# Nanobody variants against a DUF4412 domain-containing protein

The target was a DUF4412 domain-containing protein from Armatimonadota.

Target sequence: MRHFGALVAVFAATVALAGQSTFKFERKYVEGEKEAFKLTLSMESNFGSIDILMNQNAVVKKVYENGDADLETIISGMKVAMNGQEMPTPAQDVTMITKVSKSGAILSAGGMSGGSGMGMNLGFMRFATAGMDKPLTVGQTYDIDYKDPANPKQSVKGTVKLESITEGKAKLLSKLALVTTEGQPPMDVNMTTFVEVSSSKLIKLEGTASNVPGMEQLGTSTVQFAMAAAKS

Starting nanobody, numbered sequentially along the chain: EVQLVESGGGLVQPGRSLTLSCAASGFSISLDTMGWYRQAPGKQRELVAAIYDEDTFYIDSVRGRFTISRDNAKNSIYLQMNSLRPEDTALYYCARIDPSPRSISVTFYWGQGTQVTVSS

Modelled complex:
């Protein structure tokens, strides 16, 4: 009896499922939906370490026919610690209204300046994707060249890489240069962002920023930041 | 323009007292955290005490000996320093501490400082 099956391919092939190689960022906003985040900032200064904690609570105020949304965000509960010791600080809540696209872009940032639009108003922390109209492919890097319609002299340029998709979470690596003030060096941001693949909701992000406006007076070169979803 | 002018420093013997004053202009002290910092020779500037409204803060080495206070009508803050020790020898600075959630920063405004020397 002659074995015709000379192509002995008895092996358990490890097949990578193709469905884990792409991710399309699409947020499906619902009016009245709430998101809560805790924000931390850390820096070294001429006066020692500085740590700042804040709450950021957003409510979807309006959803447009194209899926864009108006968000009302309240930043509250700021605590400042110097060398690990909490300082007395003013209790000042900040309210801002932002318009965002279903692809996560900030369309206008009308309430917060410092400025206004894309500066340090925290809107950039949600900015993690390129090619908003198409799926991102794992391992590819995408260019960002975005201008704030409300503040056209402010812009974000850089790259986003979809590093991996693991356990329903997309890991995005961003390198951004923010122009916040004419004639000043851009603010440089490097961040890692985790989003739920199914919903495009932010899980957490963390990163560093340099050339942050006003920080040179502290002797600070780099601000470390992290933001994570919290129960509202 | 923001200005802070410290006064009241001097040479004193251990166990004695001094009161430092800081006159502020160009802003209202009632709206911000105000503080006293010190810098000993060869050391970093360190926070000593801070005040906002009725809330105060002190580092452990001065708690119970130093008292920060303010007079909103004179736009001034004070540091009452009792039971002075040689390790309290430093240049003392008044500071305005302006944390801003809009810009995720803390801005400091400083005076020129007033020297406190505690020695036998």
């Amino acid at each position: 009896m002659r074995h015709f099956g000379a192509l002995v391919a008895v092996f358990a092939a490890t097949v990578a499922l193709a469905g884990q190689s792409t991710f399309k960022f699409e947020r499906k906003y619902v009016e009245g939906e709430k998101e809560a985040f805790k924000l931390t900032l850390s820096m070294e200064s001429n006066f020692g370490s500085i740590d700042i904690l804040m709450n950021q609570n957003a409510v979807v105020k309006k959803v447009y026919e194209n899926g864009d949304a108006d968000l009302e965000t309240i930043i509250s509960g700021m605590k400042v610690a110097m060398n690990g010791q909490e300082m007395p600080t003013p209790a000042q809540d900040v309210t801002m209204i932002t318009k965002v696209s279903k692809s996560g872009a900030i369309l206008s940032a009308g309430g917060m300046s410092g400025g206004s639009g894309m500066g340090m108003n925290l809107g950039f922390m949600r900015f993690a994707t390129a090619g908003m109209d198409k799926p991102l492919t794992v391992g590819q890097t995408y260019d960002i060249d975005y201008k704030d319609p409300a503040n056209p002299k402010q812009s974000v340029k850089g790259t986003v890489k979809l590093e991996s998709i693991t356990e329903g979470k997309a890991k995005l690596l961003s390198k951004l240069a923010l122009v916040t003030t004419e004639g000043q060096p851009p603010m440089d941001v490097n961040m890692t962002t985790f989003v739920e693949v199914s919903s495009s909701k932010l899980i957490k992000l963390e990163g560093t920023a340099s050339n942050v406006p006003g920080m040179e007076q502290l002797g600070t070169s780099t601000v470390q930041f992290a933001m994570a979803a919290a129960k509202s | 323009e923001v200005q802070l002018v410290e006064s009241g420093g001097g040479l004193v013997q251990p166990g004695r007292s001094l009161t430092l004053s800081c006159a502020a202009s160009g802003f209202s002290i009632s709206l911000d955290t105000m503080g006293w910092y010190r810098q000993a020779p060869g050391k970093q500037r360190e926070l000593v005490a801070a005040i906002y409204d009725e809330d105060t803060f002190y580092i452990d080495s001065v708690r119970g000996r130093f008292t920060i206070s303010r007079d909103n009508a004179k736009n001034s803050i004070y540091l009452q320093m009792n039971s002075l020790r040689p390790e309290d020898t430093a240049l003392y600075y008044c500071a305005r501490i302006d944390p801003s959630p809009r810009s995720i920063s803390v801005t400091f405004y400083w005076g020129q400082g007033t020297q406190v020397t505690v020695s036998s």

All structures and binding effects described here were inferred by computation, and none was measured.

## 1. R102V

Arg102, in the binder's CDR3, lay against target Val94. With R102V, predicted binding was about the same as for the starting sequence, which remained the template. Valine kept that contact and added target Met112, so the positive charge seemed dispensable here.

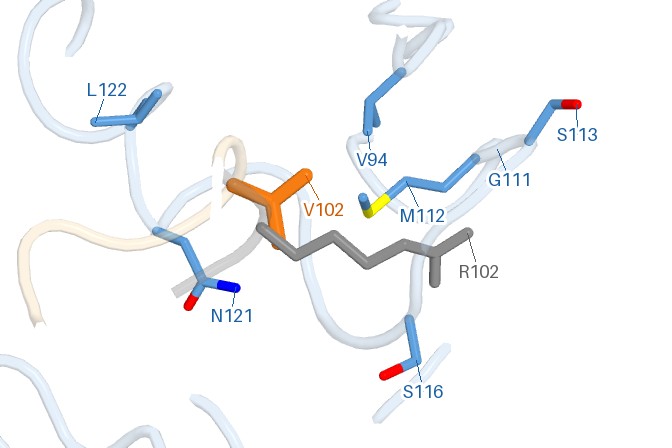
R102V near target Val94 and Met112, with the old side chain gray, the new one orange and target residues blue. Dashes in these pictures mark polar contacts in a single prediction; the text follows the consensus of the predictions, so the two can differ.

## 2. T107V

T107V replaced a CDR3 threonine that had no steady partner on the target. The mutant was predicted to bind worse. It could not be placed reliably, so contacts offered no explanation, though the lost hydroxyl may have helped shape the loop.

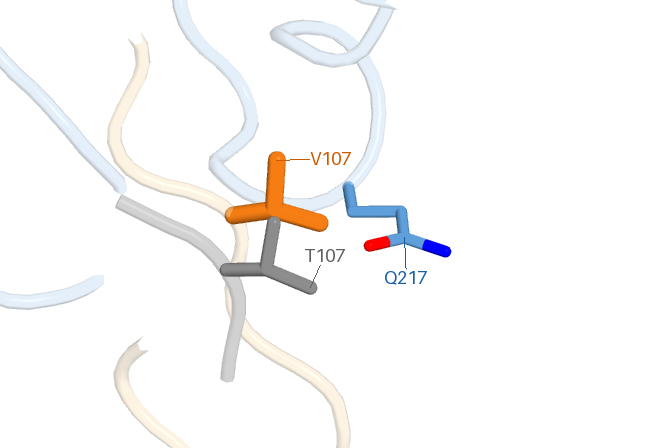
T107V beside target Gln217.

## 3. F57E

In CDR2, F57E removed a ring that rested on target Gln85 and Pro88. Expected affinity hardly moved. Glutamate still touched Pro88 and hydrogen-bonded to Gln85, perhaps making up for the lost aromatic surface.

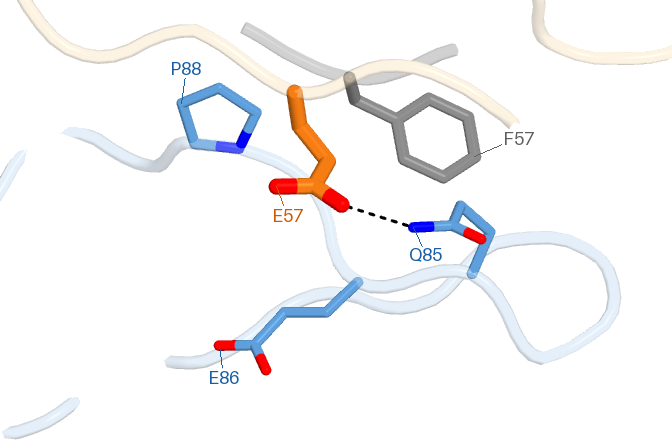
F57E with target Gln85, Glu86 and Pro88.

## 4. R102Q

R102Q put a neutral amide where the arginine met target Val94. By the score, this mutant was level with the template. Glutamine reached target Met96 as well as Val94, but extra contact here again appeared to count for little.

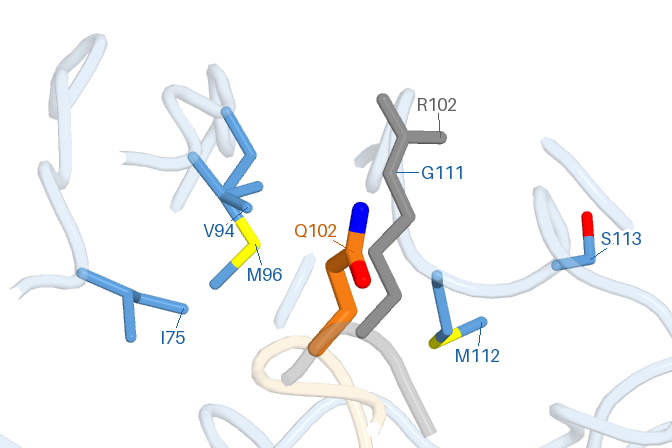
R102Q near target Val94 and Met96.

## 5. F57Y and F108Y

Two rings each gained a hydroxyl: binder Phe57, against target Gln85 and Pro88, and CDR3 Phe108, against target Leu218. Together the changes were expected to reduce affinity. No dependable model of the complex emerged, and neither change could be singled out, although burying a hydroxyl without a partner is generally costly.

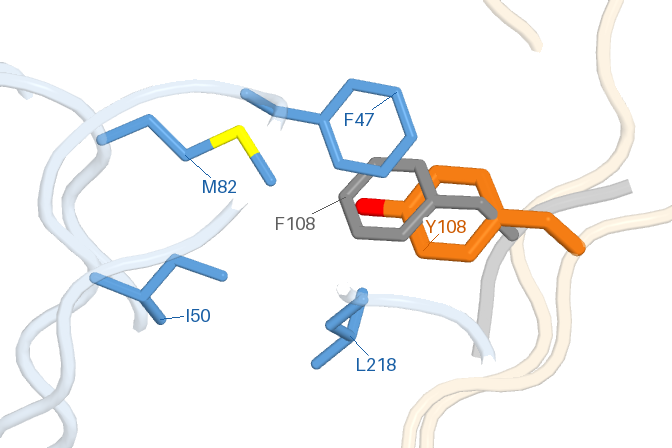
F108Y among target Phe47, Ile50, Met82 and Leu218.

## 6. I59N

I59N altered a CDR2 isoleucine that only grazed target Gln85. Predicted binding was essentially unchanged. Asparagine made no lasting contact, as might be expected of a position at the rim of the interface.

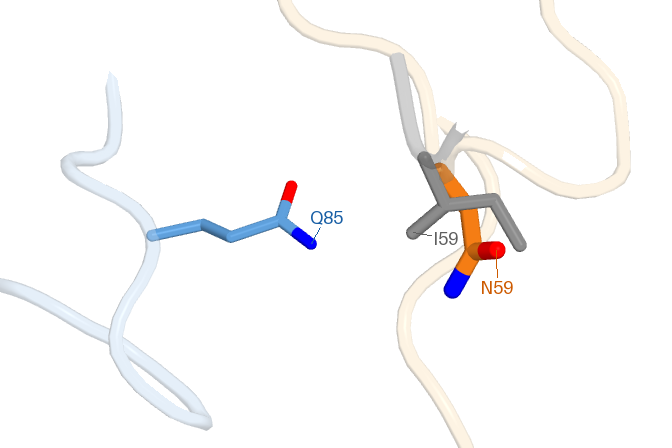
I59N beside target Gln85.

## 7. I104A

I104A trimmed a CDR3 side chain that sat against target Leu41, Met54 and Leu122. The mutant was predicted to bind far more tightly and became the template. Alanine touched target Leu41 and Met118, while the neighboring binder Ser103 gained main-chain hydrogen bonds to the backbone of target Met118 and Gly119. The smaller residue probably let the two backbones approach closely enough to pair.

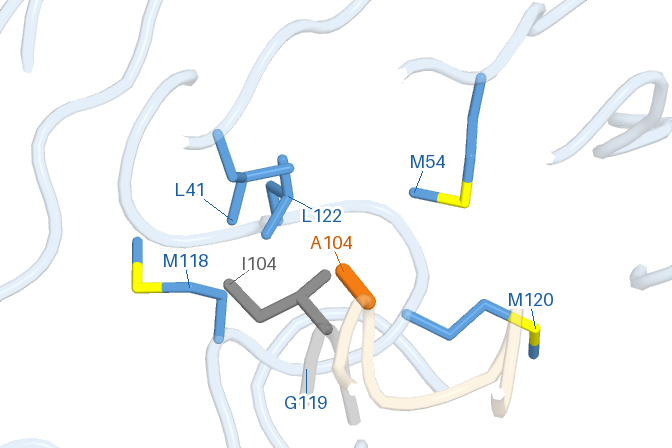
I104A with target Leu41, Met54, Met118, Gly119 and Leu122.

## 8. F108L

In the new template, binder Phe108 contacted target Met82, Gln217 and Leu218, and its backbone hydrogen-bonded to Gln217. F108L was predicted to destabilize the complex greatly. Leucine touched only target Phe47 and Leu218, and binder Ser103 traded its two backbone bonds for one to target Met120. A broad ring apparently filled this largely hydrophobic site better than a branched chain.

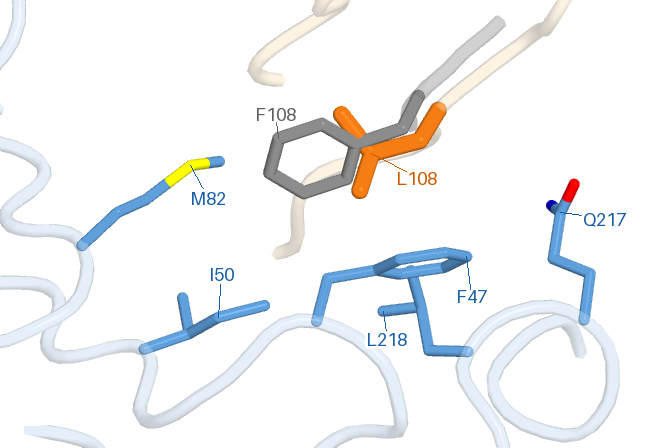
F108L among target Phe47, Met82, Gln217 and Leu218.

## 9. S103V

S103V replaced the CDR3 serine whose backbone paired with target Met118 and Gly119. This mutant was inferior by the score. Both bonds disappeared, and valine merely brushed target Ser116 and Met120. Branching so near the main chain may have disfavored the paired conformation.

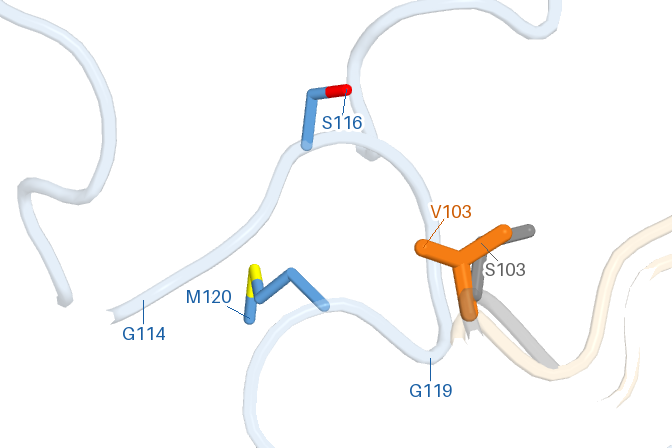
S103V near target Ser116, Gly119 and Met120.

## 10. F57N and R102M

F57N removed the ring lying on target Gln85 and Pro88, while R102M replaced an arginine that touched target Val94 and now shared a backbone hydrogen bond with target Met120. The pair was predicted to bind much more weakly.

Asparagine kept Pro88 and bonded to the backbone of target Glu86. Methionine met target Val94 and Met96, but the bond to Met120 was gone, as was that between binder Ser103 and target Met118. Looser backbone pairing may have contributed, though the effects of the two changes could not be separated.

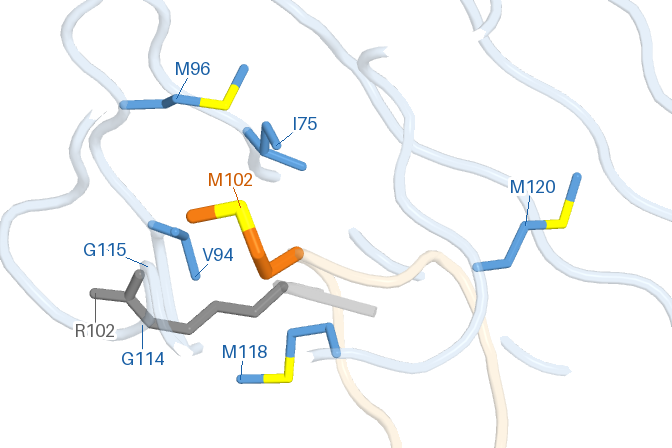
R102M with target Val94, Met96, Met118 and Met120.

## 11. R102L

R102L alone exchanged the same arginine, with its contacts to target Val94 and Met120, for leucine. The change was expected to reduce affinity. Leucine spread across target Val94, Met96, Gly111, Met112 and Ser113, yet binder residues 102 and 103 lost their backbone bonds to the target. The added packing seemingly did not repay that loss, a cost that the neutral R102V and R102Q mutants had not faced in the earlier template.

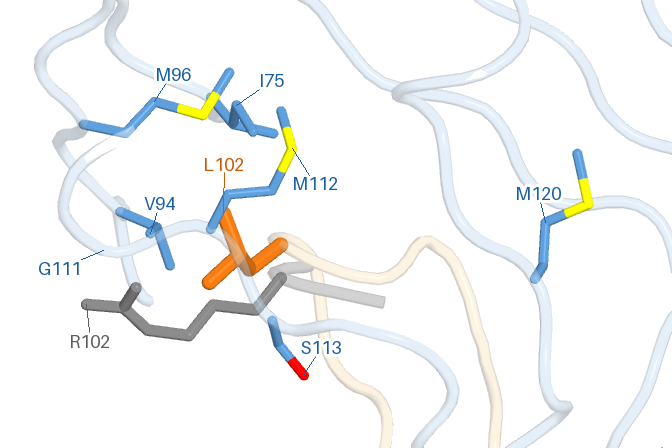
R102L near target Val94, Met96 and Gly111 through Ser113.

## 12. R102L and T107S

Here R102L, at the contact with target Val94 and Met120, was joined by T107S, at a threonine that skimmed target Gln217. The mutant was predicted to bind worse than the template. Serine remained just as marginal, leucine touched only Val94, and the backbone bonds of binder residues 102 and 103 were again absent, suggesting the same problem as with R102L alone.

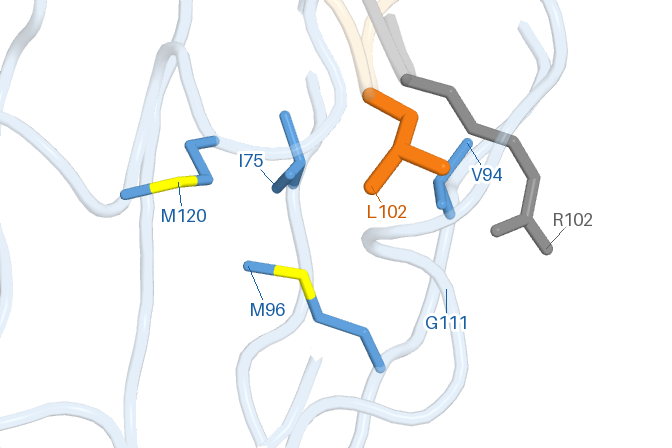
R102L with target Val94, Met96 and Met120.

## 13. S100D

S100D introduced a charge at a CDR3 serine in faint contact with target Met78. The score did not meaningfully separate mutant from template. Aspartate touched Met78 just as lightly, and its carboxylate presumably stayed in solvent.

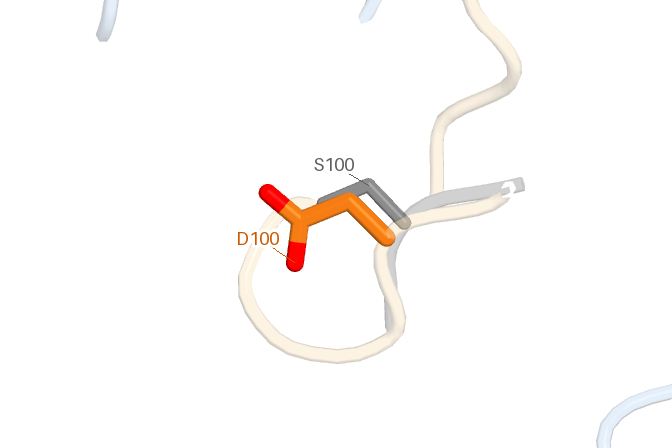
S100D, with no target residue near enough to be drawn.

## 14. D32Y

In CDR1, D32Y replaced an aspartate that just reached target Pro90. The change was expected to enhance affinity and was carried forward with I104A. Tyrosine itself found no steady partner. However, binder Thr33 gained contact with target Met87, and binder Pro99 met target Val80 and hydrogen-bonded through its backbone to target Gln92. The benefit was therefore probably indirect, arising from how the loops were seated.

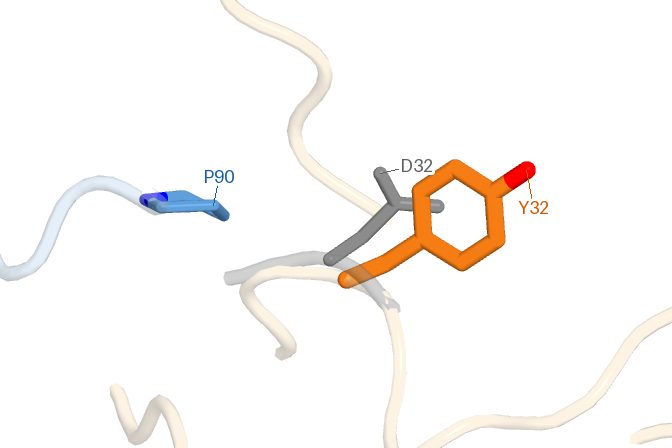
D32Y beside target Pro90.

## 15. S100F

S100F placed a large ring where binder Ser100 lightly touched target Met78 and Gln92. It was predicted to destabilize the complex severely. Phenylalanine reached target Leu41, Ile52, Met54 and Met120, but binder Pro99 left target Thr89, and framework Gln44 lost its hydrogen bond to the backbone of target Ser45. Since the smaller aspartate had been tolerated, bulk that shifted the binder was the likelier cause.

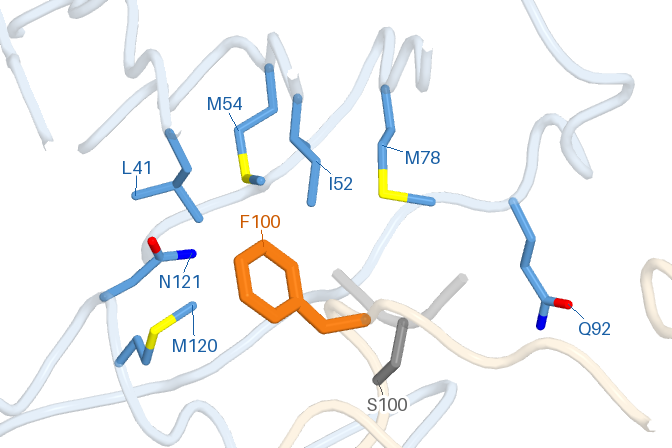
S100F among target Leu41, Ile52, Met54 and Met120.

## 16. Y52L and F57L

Two CDR2 aromatics became leucines: Tyr52, which lay on target Pro88 and Pro90, and Phe57, on target Gln85 and Pro88. The double mutant was superior by the score and became the template.

Binder Leu52 covered target Pro88, Thr89 and Pro90, while binder Leu57 met target Gln85 and Met87. Framework Leu47 also picked up Met87. Aliphatic side chains may have fitted this proline-rich loop more closely than flat rings, but the credit belonged to the pair.

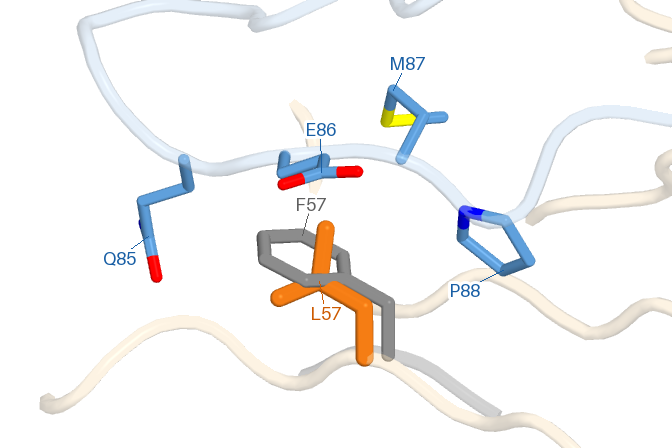
F57L alongside target Gln85 through Pro88.

## 17. T33I and R102V

T33I removed the CDR1 hydroxyl that bonded to the backbone of target Pro88, and R102V shortened the side chain lying on target Val94. This mutant was predicted to bind far worse. Isoleucine touched target Pro90 but could not supply the hydrogen bond, while valine met target Val94 and Met112. Because R102V alone had been neutral, T33I was the stronger suspect, although that comparison came from a different template.

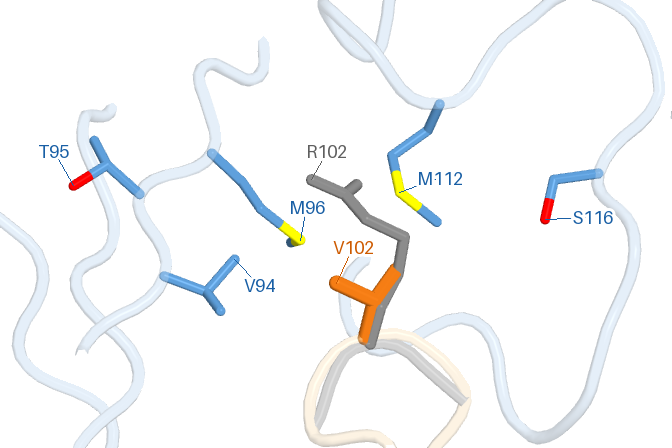
R102V near target Val94 and Met112.

## The best design and what the target favored

The best design was mutant 16, which carried D32Y, Y52L, F57L and I104A. It was predicted to bind far better than the start, with a confidently modelled interface.

Final sequence: EVQLVESGGGLVQPGRSLTLSCAASGFSISLYTMGWYRQAPGKQRELVAAILDEDTLYIDSVRGRFTISRDNAKNSIYLQMNSLRPEDTALYYCARIDPSPRSASVTFYWGQGTQVTVSS

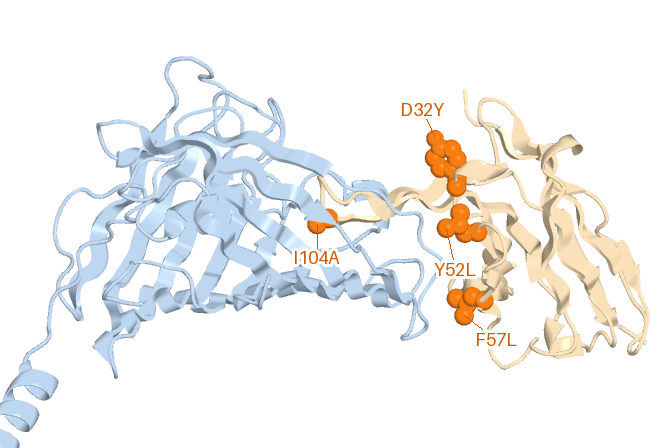
The whole final complex, with the target pale blue, the binder pale orange and side chains that differ from the start as orange spheres.

The predictions favored a largely hydrophobic interface in three parts. Along the target loop from Gln85 to Pro90, they favored leucines together at binder positions 52 and 57, with Thr33 offering a hydroxyl to the target backbone. Nearby, tyrosine was preferred to aspartate at binder position 32. Around target Phe47, Met82 and Leu218, they favored the aromatic ring of binder Phe108, with framework Gln44, Arg45 and Trp110 also lying against Phe47.

In the third part, CDR3 Pro99 and Pro101 rested on target Met78, and small residues did best at binder positions 100, 103 and 104. Arg102 and Thr107 of the binder were never bettered. Backbone pairing with target residues 118 to 120 accompanied the largest single predicted gain, but it was not a steady feature of the final model, so leaving this loop room was the safer lesson.

The predictions argued against bulky or branched side chains at binder positions 100, 103 and 104, against leucine at 108 and, less certainly, against losing the hydroxyl at 33. Extra hydrophobic contact was not favored when it came at the expense of existing hydrogen bonds.